# A minibinder against an SCF ubiquitin ligase subunit from Moniliophthora roreri

The binder covers a largely hydrophobic helical face of this E3 ubiquitin ligase subunit, bordered by polar residues and an exposed strand. Its 72 residues supply a short strand that pairs with the target's and two helices that lie across the face.

Target sequence: MVLLVTSDNEQFTADKEVVERSVLIKNMLEDVGESDQPIPLPNVSSSVLKKVLEYCEHHRGEPLPAADSDQSQDDTRKRTTDISEWDQKFITVDQEMLFEIILAANYLDIKSLLCVLFTQFCSVILTRYRPVTSAAKLSRT

Starting binder: DEEEEEEIIEIDDEVYEKAKKILQEMAEELRKKFRKIAKKNGGKPSREELKRILRKYWKEMIKVVKEIVKKQ

Backbone model:
Amino acid sequence: MVLLVTSDNEQFTADKEVVERSVLIKNMLEDVGESDQPIPLPNVSSSVLKKVLEYCEHHRGEPLPAADSDQSQDDTRKRTTDISEWDQKFITVDQEMLFEIILAANYLDIKSLLCVLFTQFCSVILTRYRPVTSAAKLSRT
Amino acid sequence: DEEEEEEIIEIDDEVYEKAKKILQEMAEELRKKFRKIAKKNGGKPSREELKRILRKYWKEMIKVVKEIVKKQ
């Protein structure tokens, strides 16, 4: 278990495996080992950290983005067009919160979360639109 | 007296795919610029500058989609 303290001075307890999806936290834990002292997160509020931890918990055990760059084009295309229903619901937040989560994901260095968040940019903007097939196309003209 | 921002606008599937492709390209450009800003300051967070580029692209992407939908 790892203790985290937010910018608004709230404490969170999370599993080491979950929080080590953050490269920042992983490096801190490798340098000093597990400690009873909370890890301060001065740039992350409690509301934002809740969302970040929710993401990391849901994706527990997934491979960290590392040496899979040889397939990044297909992965990037799939991530921008094909995010899961859970991911879509997870990031259904107002624009201000979305930006705060992006800043936190960057600070914490959670690459998979950053990819989902930039994909959600497109999805949020497109939620007002629904594609429909025109009758002309059905007639093959 | 209308909450029109919640209304779903139906558009031709080719227009939707065109808009999505353009937004994906803009999002990739944003991602590159975001990471450059984050790294250029010696790795130190530049929250206000990062927020500024996020707001810029958000506003521009909404504008671009509206234009594409209007032109089609």

All structures and binding effects described here are computed, and none is measured. Each candidate is made from the current lead, the best design so far, and compared with it. Changed residues belong to the binder, and the partners they touch belong to the target.

## The helical face and its margins

Candidate 1 combines E14→D in the first helix with P45→V in the loop between the helices. Neither original residue has a lasting contact with the target. The variant is predicted to bind about as tightly as the starting design, which remains the lead. The replacements also stay clear of the target, which probably explains the tolerance.

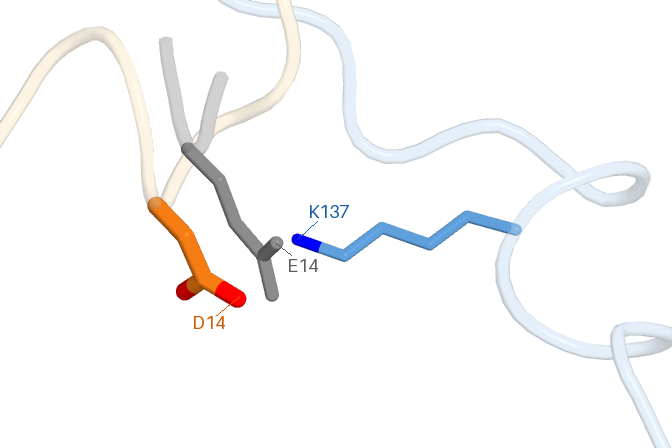
E14→D with target K137; close-ups show the old side chain in gray, the new one in orange and target residues in blue. Dashes in these pictures mark polar contacts in a single prediction; only those that persist from model to model count as bonds in the text.

Candidate 2 carries I11→V, R31→K and W58→Q. I11 rests on target Y129 and pairs through its backbone with R130 and V132, R31 meets F118, and W58 spreads over Q95, L98, F99, F121, V124 and I125. Once these changes are made, the predicted interaction is strengthened, and this becomes the current lead. V11 and K31 keep their partners, though binder F34 loses F118. Q58 still touches F121 and I125 and forms a hydrogen bond to Q95. An amide may suit this polar edge better than a bulky indole, but the changes are not tested separately.

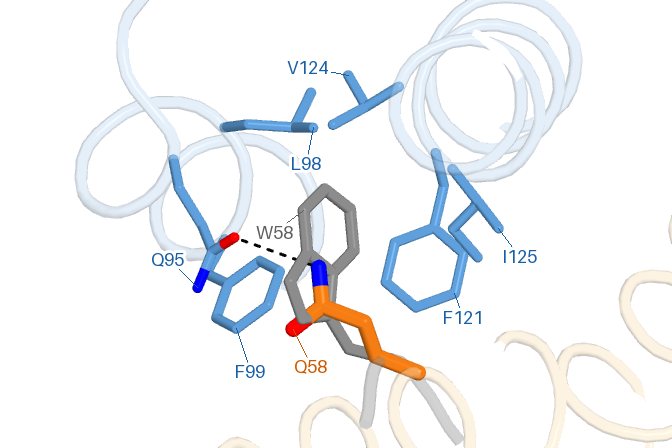
W58→Q with target Q95, L98, F99, F121, V124 and I125.

Candidate 3 pairs the reversion K31→R with F34→L. K31 lies against target F118, and F34 against I102, L103 and N106. With both in place, the binder is predicted to bind better, and both are carried forward. R31 retains F118, while L34 trades the ring's packing for a hydrogen bond from its backbone to N106, and binder L54 loses F121. The smaller side chain may let the helix settle closer to N106, though the arginine could also contribute.

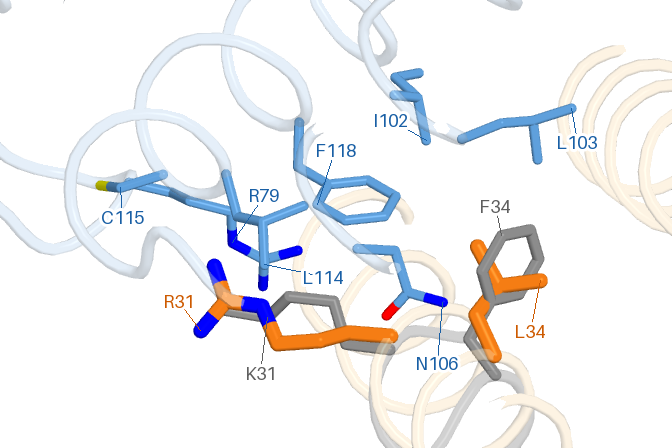
F34→L and K31→R with target R79, I102, L103, N106, L114, C115 and F118.

## The strand, the first helix and the charged rim

Candidate 4 introduces I9→K and L23→P. I9 pairs through its backbone with target R128 and R130 and leans on Y129, while L23 nestles among C122, I125 and L126. Predicted engagement with the target fades sharply, and the lead stands. K9 keeps the strand contacts, but P23 exchanges I125 for S123, and contacts shift along both helices, including loss of the salt bridge from binder K51 to E100. Proline probably distorts the helix, and lysine beside the target's arginines may add a penalty.

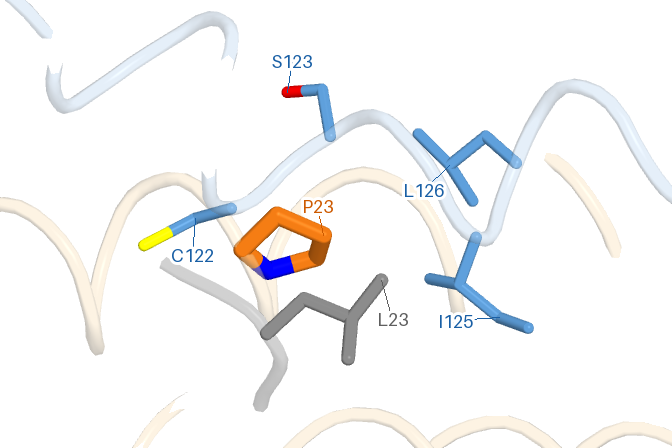
L23→P with target C122, S123, I125 and L126.

Candidate 5 makes E28→R and R47→Q. E28 has no persistent partner, whereas R47 forms a salt bridge with target E100 and a hydrogen bond to the backbone of N43. In the model, this variant may well bind as tightly as the current lead, which is retained. R28 stays free and Q47 only grazes N43 and L103. Exposed charge pairs compete with water, which may be why this one seems dispensable.

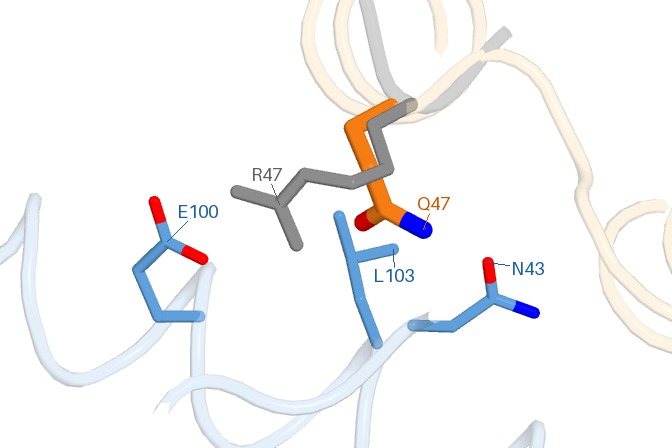
R47→Q with target N43, E100 and L103.

Candidate 6 combines E10→G and Y16→P. E10 forms a salt bridge with target R130 and touches V132, while Y16 covers L126, Y129 and P131. Once these changes are made, the predicted interaction is undermined, so neither is kept. G10 has no lasting partner, P16 merely brushes L126, and binder D13 loses its backbone bond to V132. Both the lost side chains and the poor fit of glycine to strands and proline to helices could be responsible.

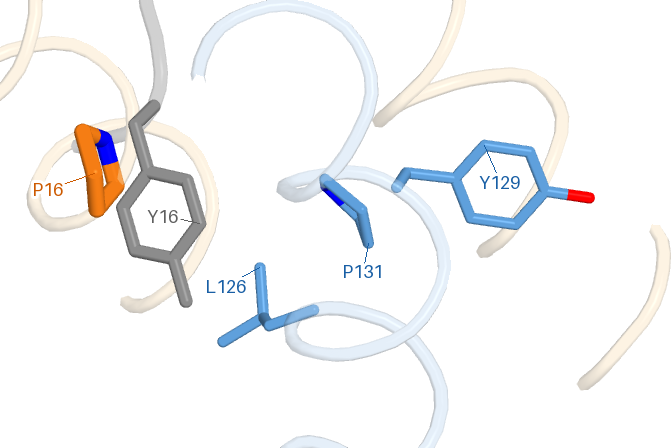
Y16→P with target L126, Y129 and P131.

Candidate 7 carries D13→E and K51→Y. D13 hydrogen-bonds to the backbone of target V132, and K51 pairs with E100 while lying across L103. The binder is expected to bind about the same, and the lead is unchanged. E13 keeps the bond between backbones, Y51 turns to F99, and binder Q58 loses I125. Aromatic packing may offset the missing salt bridge, or that bridge may contribute little.

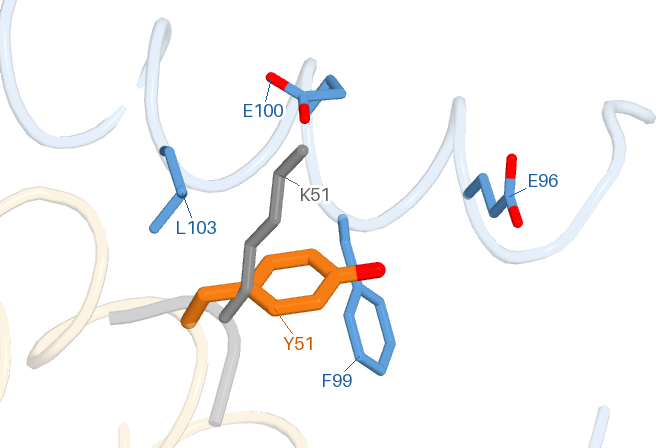
K51→Y with target E96, F99, E100 and L103.

Candidate 8 brings together I9→W, L23→W and Q24→S. I9 holds the strand pairing beside target Y129, L23 meets C122, I125 and L126, and Q24 skims C122. Modelled engagement falls steeply, and the changes are dropped. W9 retains its partners, but W23 and S24 both miss C122. Binder A27 and L30 leave F118, while new contacts appear at N106 and Y107. Tryptophan at 23 may displace the helix, although the change at 9 could matter as much.

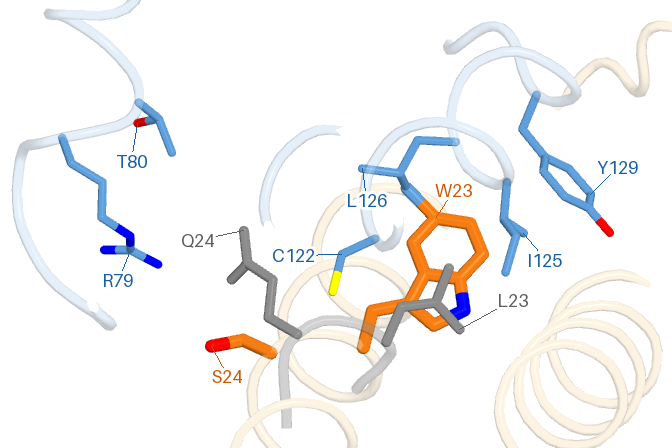
L23→W and Q24→S with target R79, T80, C122, I125, L126 and Y129.

Candidate 9 joins D13→E with V69→A. D13 bonds to the backbone of target V132, and V69 touches Y129. By prediction, the variant may well bind as tightly as the current lead, which stays. E13 keeps the bond between backbones and rests against V132, and A69 still reaches Y129. A small side chain appears sufficient at this end of the second helix.

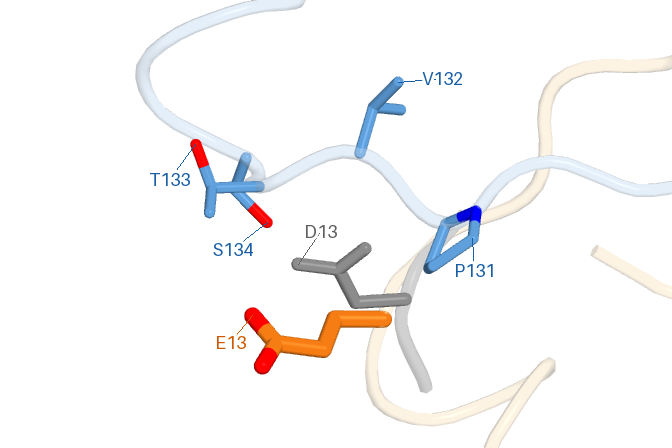
D13→E with target P131, V132, T133 and S134.

Candidate 10 makes I9→Y, L23→M and E28→Q. I9 adjoins target R128, Y129 and R130, L23 contacts C122, I125 and L126, and E28 has no regular partner. With these changes, the predicted interaction is severely undermined, and the lead stands. Y9 preserves the strand contacts and Q28 stays free, but M23 loses L126, and the second helix loosens at L103 and I125. These modest shifts do not fully explain the drop. Positions 9 and 23 again change together, so either could be the sensitive one.

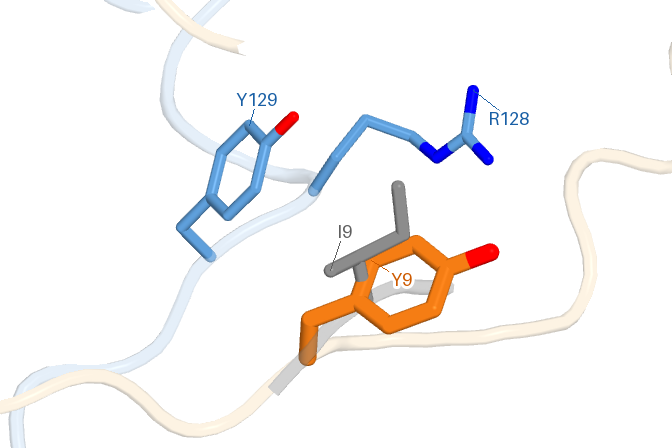
I9→Y with target R128 and Y129.

Candidate 11 combines D12→S, D13→E and V65→A. D12 grazes target V132, D13 bonds to its backbone, and V65 lies on L126 and Y129. The binder is predicted to bind much as before, so the lead is retained. S12 remains marginal, E13 exchanges the V132 bonds for contact with T133, A65 keeps only Y129, and binder L23 loses C122. The end of the strand pairing seems forgiving, as does a smaller nonpolar residue at 65.

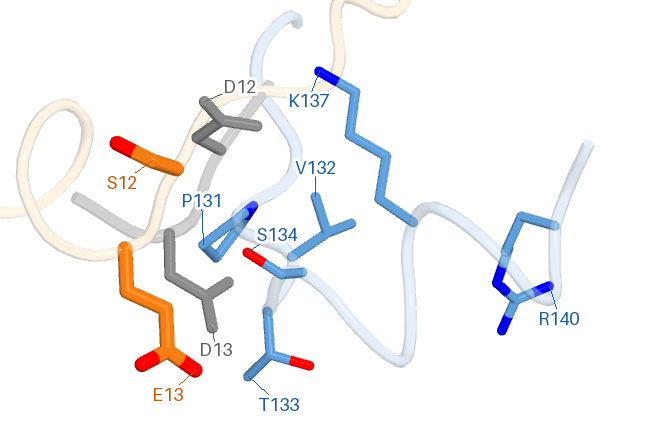
D13→E and D12→S with target P131, V132, T133, S134, K137 and R140.

Candidate 12 introduces A19→H and E28→A. A19 lightly touches target L126, and E28 makes no sustained contact. Predicted engagement fades, and neither change is kept. Neither new residue holds a partner, so the contacts offer little explanation. Because position 28 tolerates arginine in candidate 5, histidine is the likelier cause, perhaps by crowding the space alanine occupies.

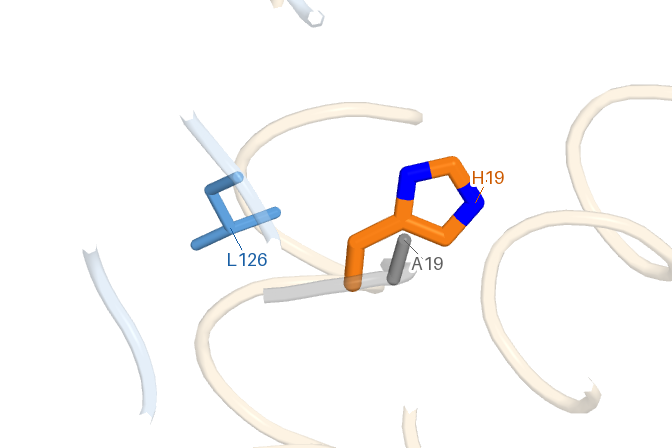
A19→H with target L126.

## The L103–N106 edge and the Y129 patch

Candidate 13 pairs A38→L with L50→Q. A38 just reaches target N106, and L50 rests on L103. In the model, this variant may well bind more tightly than the current lead, and it takes over. L38 now lies against N106 and Y107, while Q50 maintains contact with L103. The longer leucine plausibly covers surface that alanine leaves open, though its effect is not separated from that of Q50.

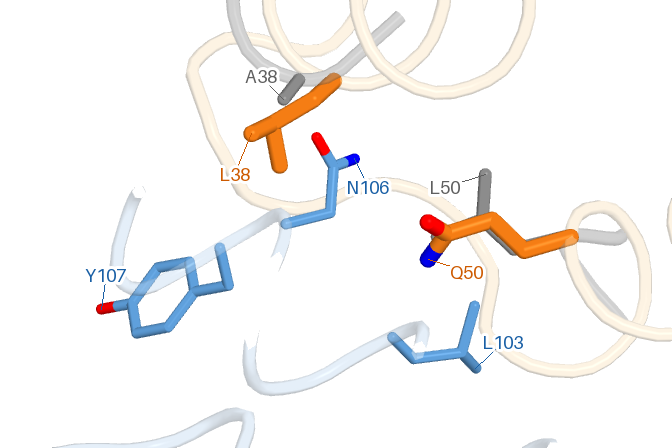
A38→L and L50→Q with target L103, N106 and Y107.

Candidate 14 makes L34→F and R47→A. The backbone of L34 bonds to target N106, and R47 engages N43 and E100. Once both changes are made, the computed interaction is weakened, and the lead stays. F34 keeps the backbone bond and regains I102, L103 and N106, while A47 only brushes L103. Together with candidates 3 and 5, this suggests that the ring fits poorly despite its extra contacts, although alanine at 47 may also cost something.

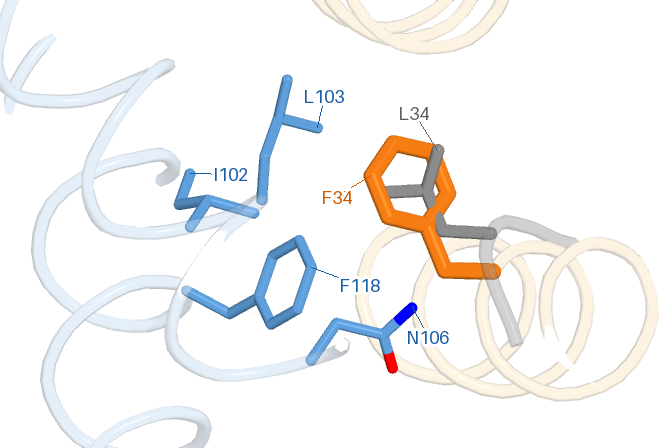
L34→F with target I102, L103, N106 and F118.

Candidate 15 carries D13→S, K51→R and V65→F. D13 bonds to target V132, K51 pairs with E96 and E100 and touches L103, and V65 meets L126 and Y129. The binder is predicted to bind worse, so these changes are set aside. S13 keeps only the bond between backbones, R51 loses E96, and F65 retains its partners. Elsewhere, binder L23, A27 and Q58 lose C122, F118 and I125, respectively. Since 13 and 51 tolerate other replacements, a ring at 65 wedging the helices away is a plausible cause.

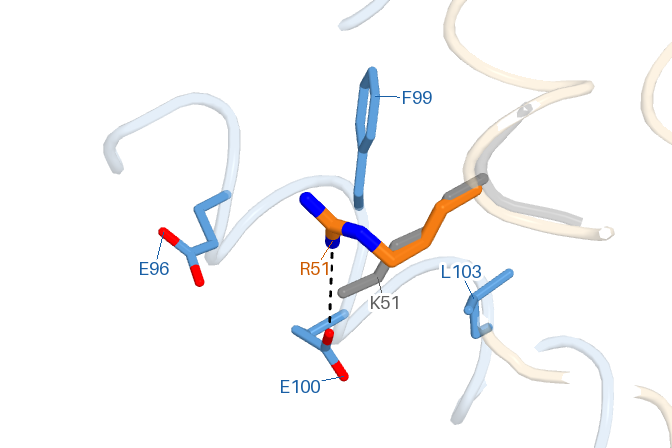
K51→R with target E96, F99, E100 and L103.

Candidate 16 combines L34→Q and Q50→A. L34 bonds through its backbone to target N106, and Q50 lies on L103. Predicted engagement remains steady, and the lead is kept. Q34 preserves the backbone bond, A50 scarcely reaches L103, and binder R35 gains a hydrogen bond to N106. Neither position appears to need a hydrophobic side chain.

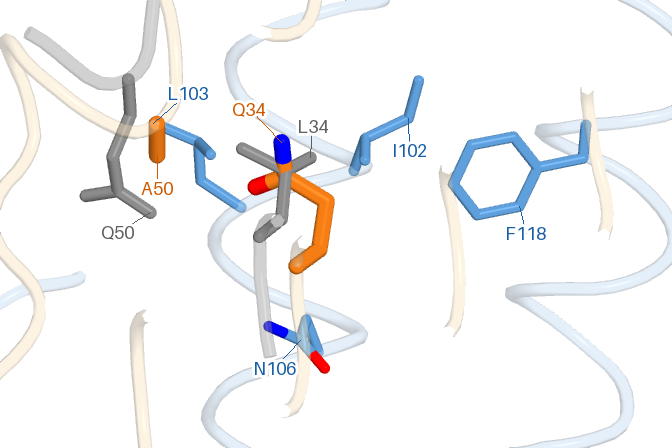
L34→Q and Q50→A with target I102, L103, N106 and F118.

Candidate 17 makes I9→Q, R35→N and V65→D. I9 pairs with the target strand beside Y129, R35 bonds to the backbone of N106 and forms a salt bridge with D109, and V65 touches L126 and Y129. The variant is predicted to bind far less tightly than the current lead and is not adopted. Q9 keeps its contacts, but N35 only grazes N106, and binder Q58 loses I125. D65 touches I125 and Y129 and hydrogen-bonds to the latter. A charge in this nonpolar patch, the lost R35 bonds and the loss of a strand-favoring isoleucine could each contribute.

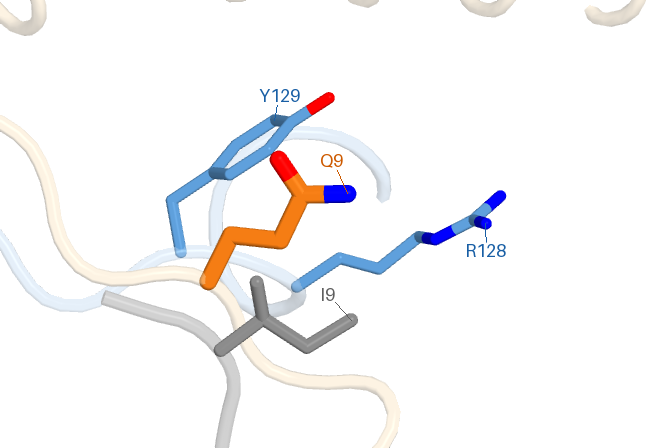
I9→Q with target R128 and Y129.

## The complete interface

The best design is candidate 13, which differs from the start by I11→V, F34→L, A38→L, L50→Q and W58→Q. It is predicted to bind far better than the starting design, and its interface is modelled with confidence.

Final binder: DEEEEEEIIEVDDEVYEKAKKILQEMAEELRKKLRKILKKNGGKPSREEQKRILRKYQKEMIKVVKEIVKKQ

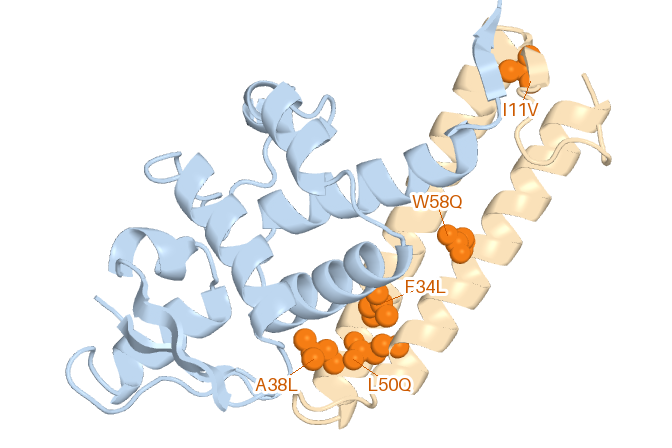
The whole final complex, with the target in pale blue, the binder in pale orange and side chains that differ from the start as orange spheres.

The predictions favor a binder strand at positions 9–11 paired with target R128–V132, beside a nonpolar surface in which binder Y16, L23, L30, L54, M61 and V65 cover the target from F99 and I102 through F118 and F121 to Y129. Several of these binder residues are never varied, so their role rests on contacts alone. I9 and L23 are best retained: every candidate altering either has much weaker predicted binding, although neither is changed on its own.

Around this core, the favored designs have glutamine at 58 beside target Q95, leucine at 38 against N106 and Y107, leucine or glutamine at 34, and arginine at 35 facing D109. Small nonpolar residues suit 19, 65 and 69, while position 50 and the salt bridges to target E100 allow more latitude. With the caveat that these changes all come in combinations, the predictions argue against proline in the first helix, glycine in the strand, rings at 19, 23, 34 or 65, and a negative charge at 65.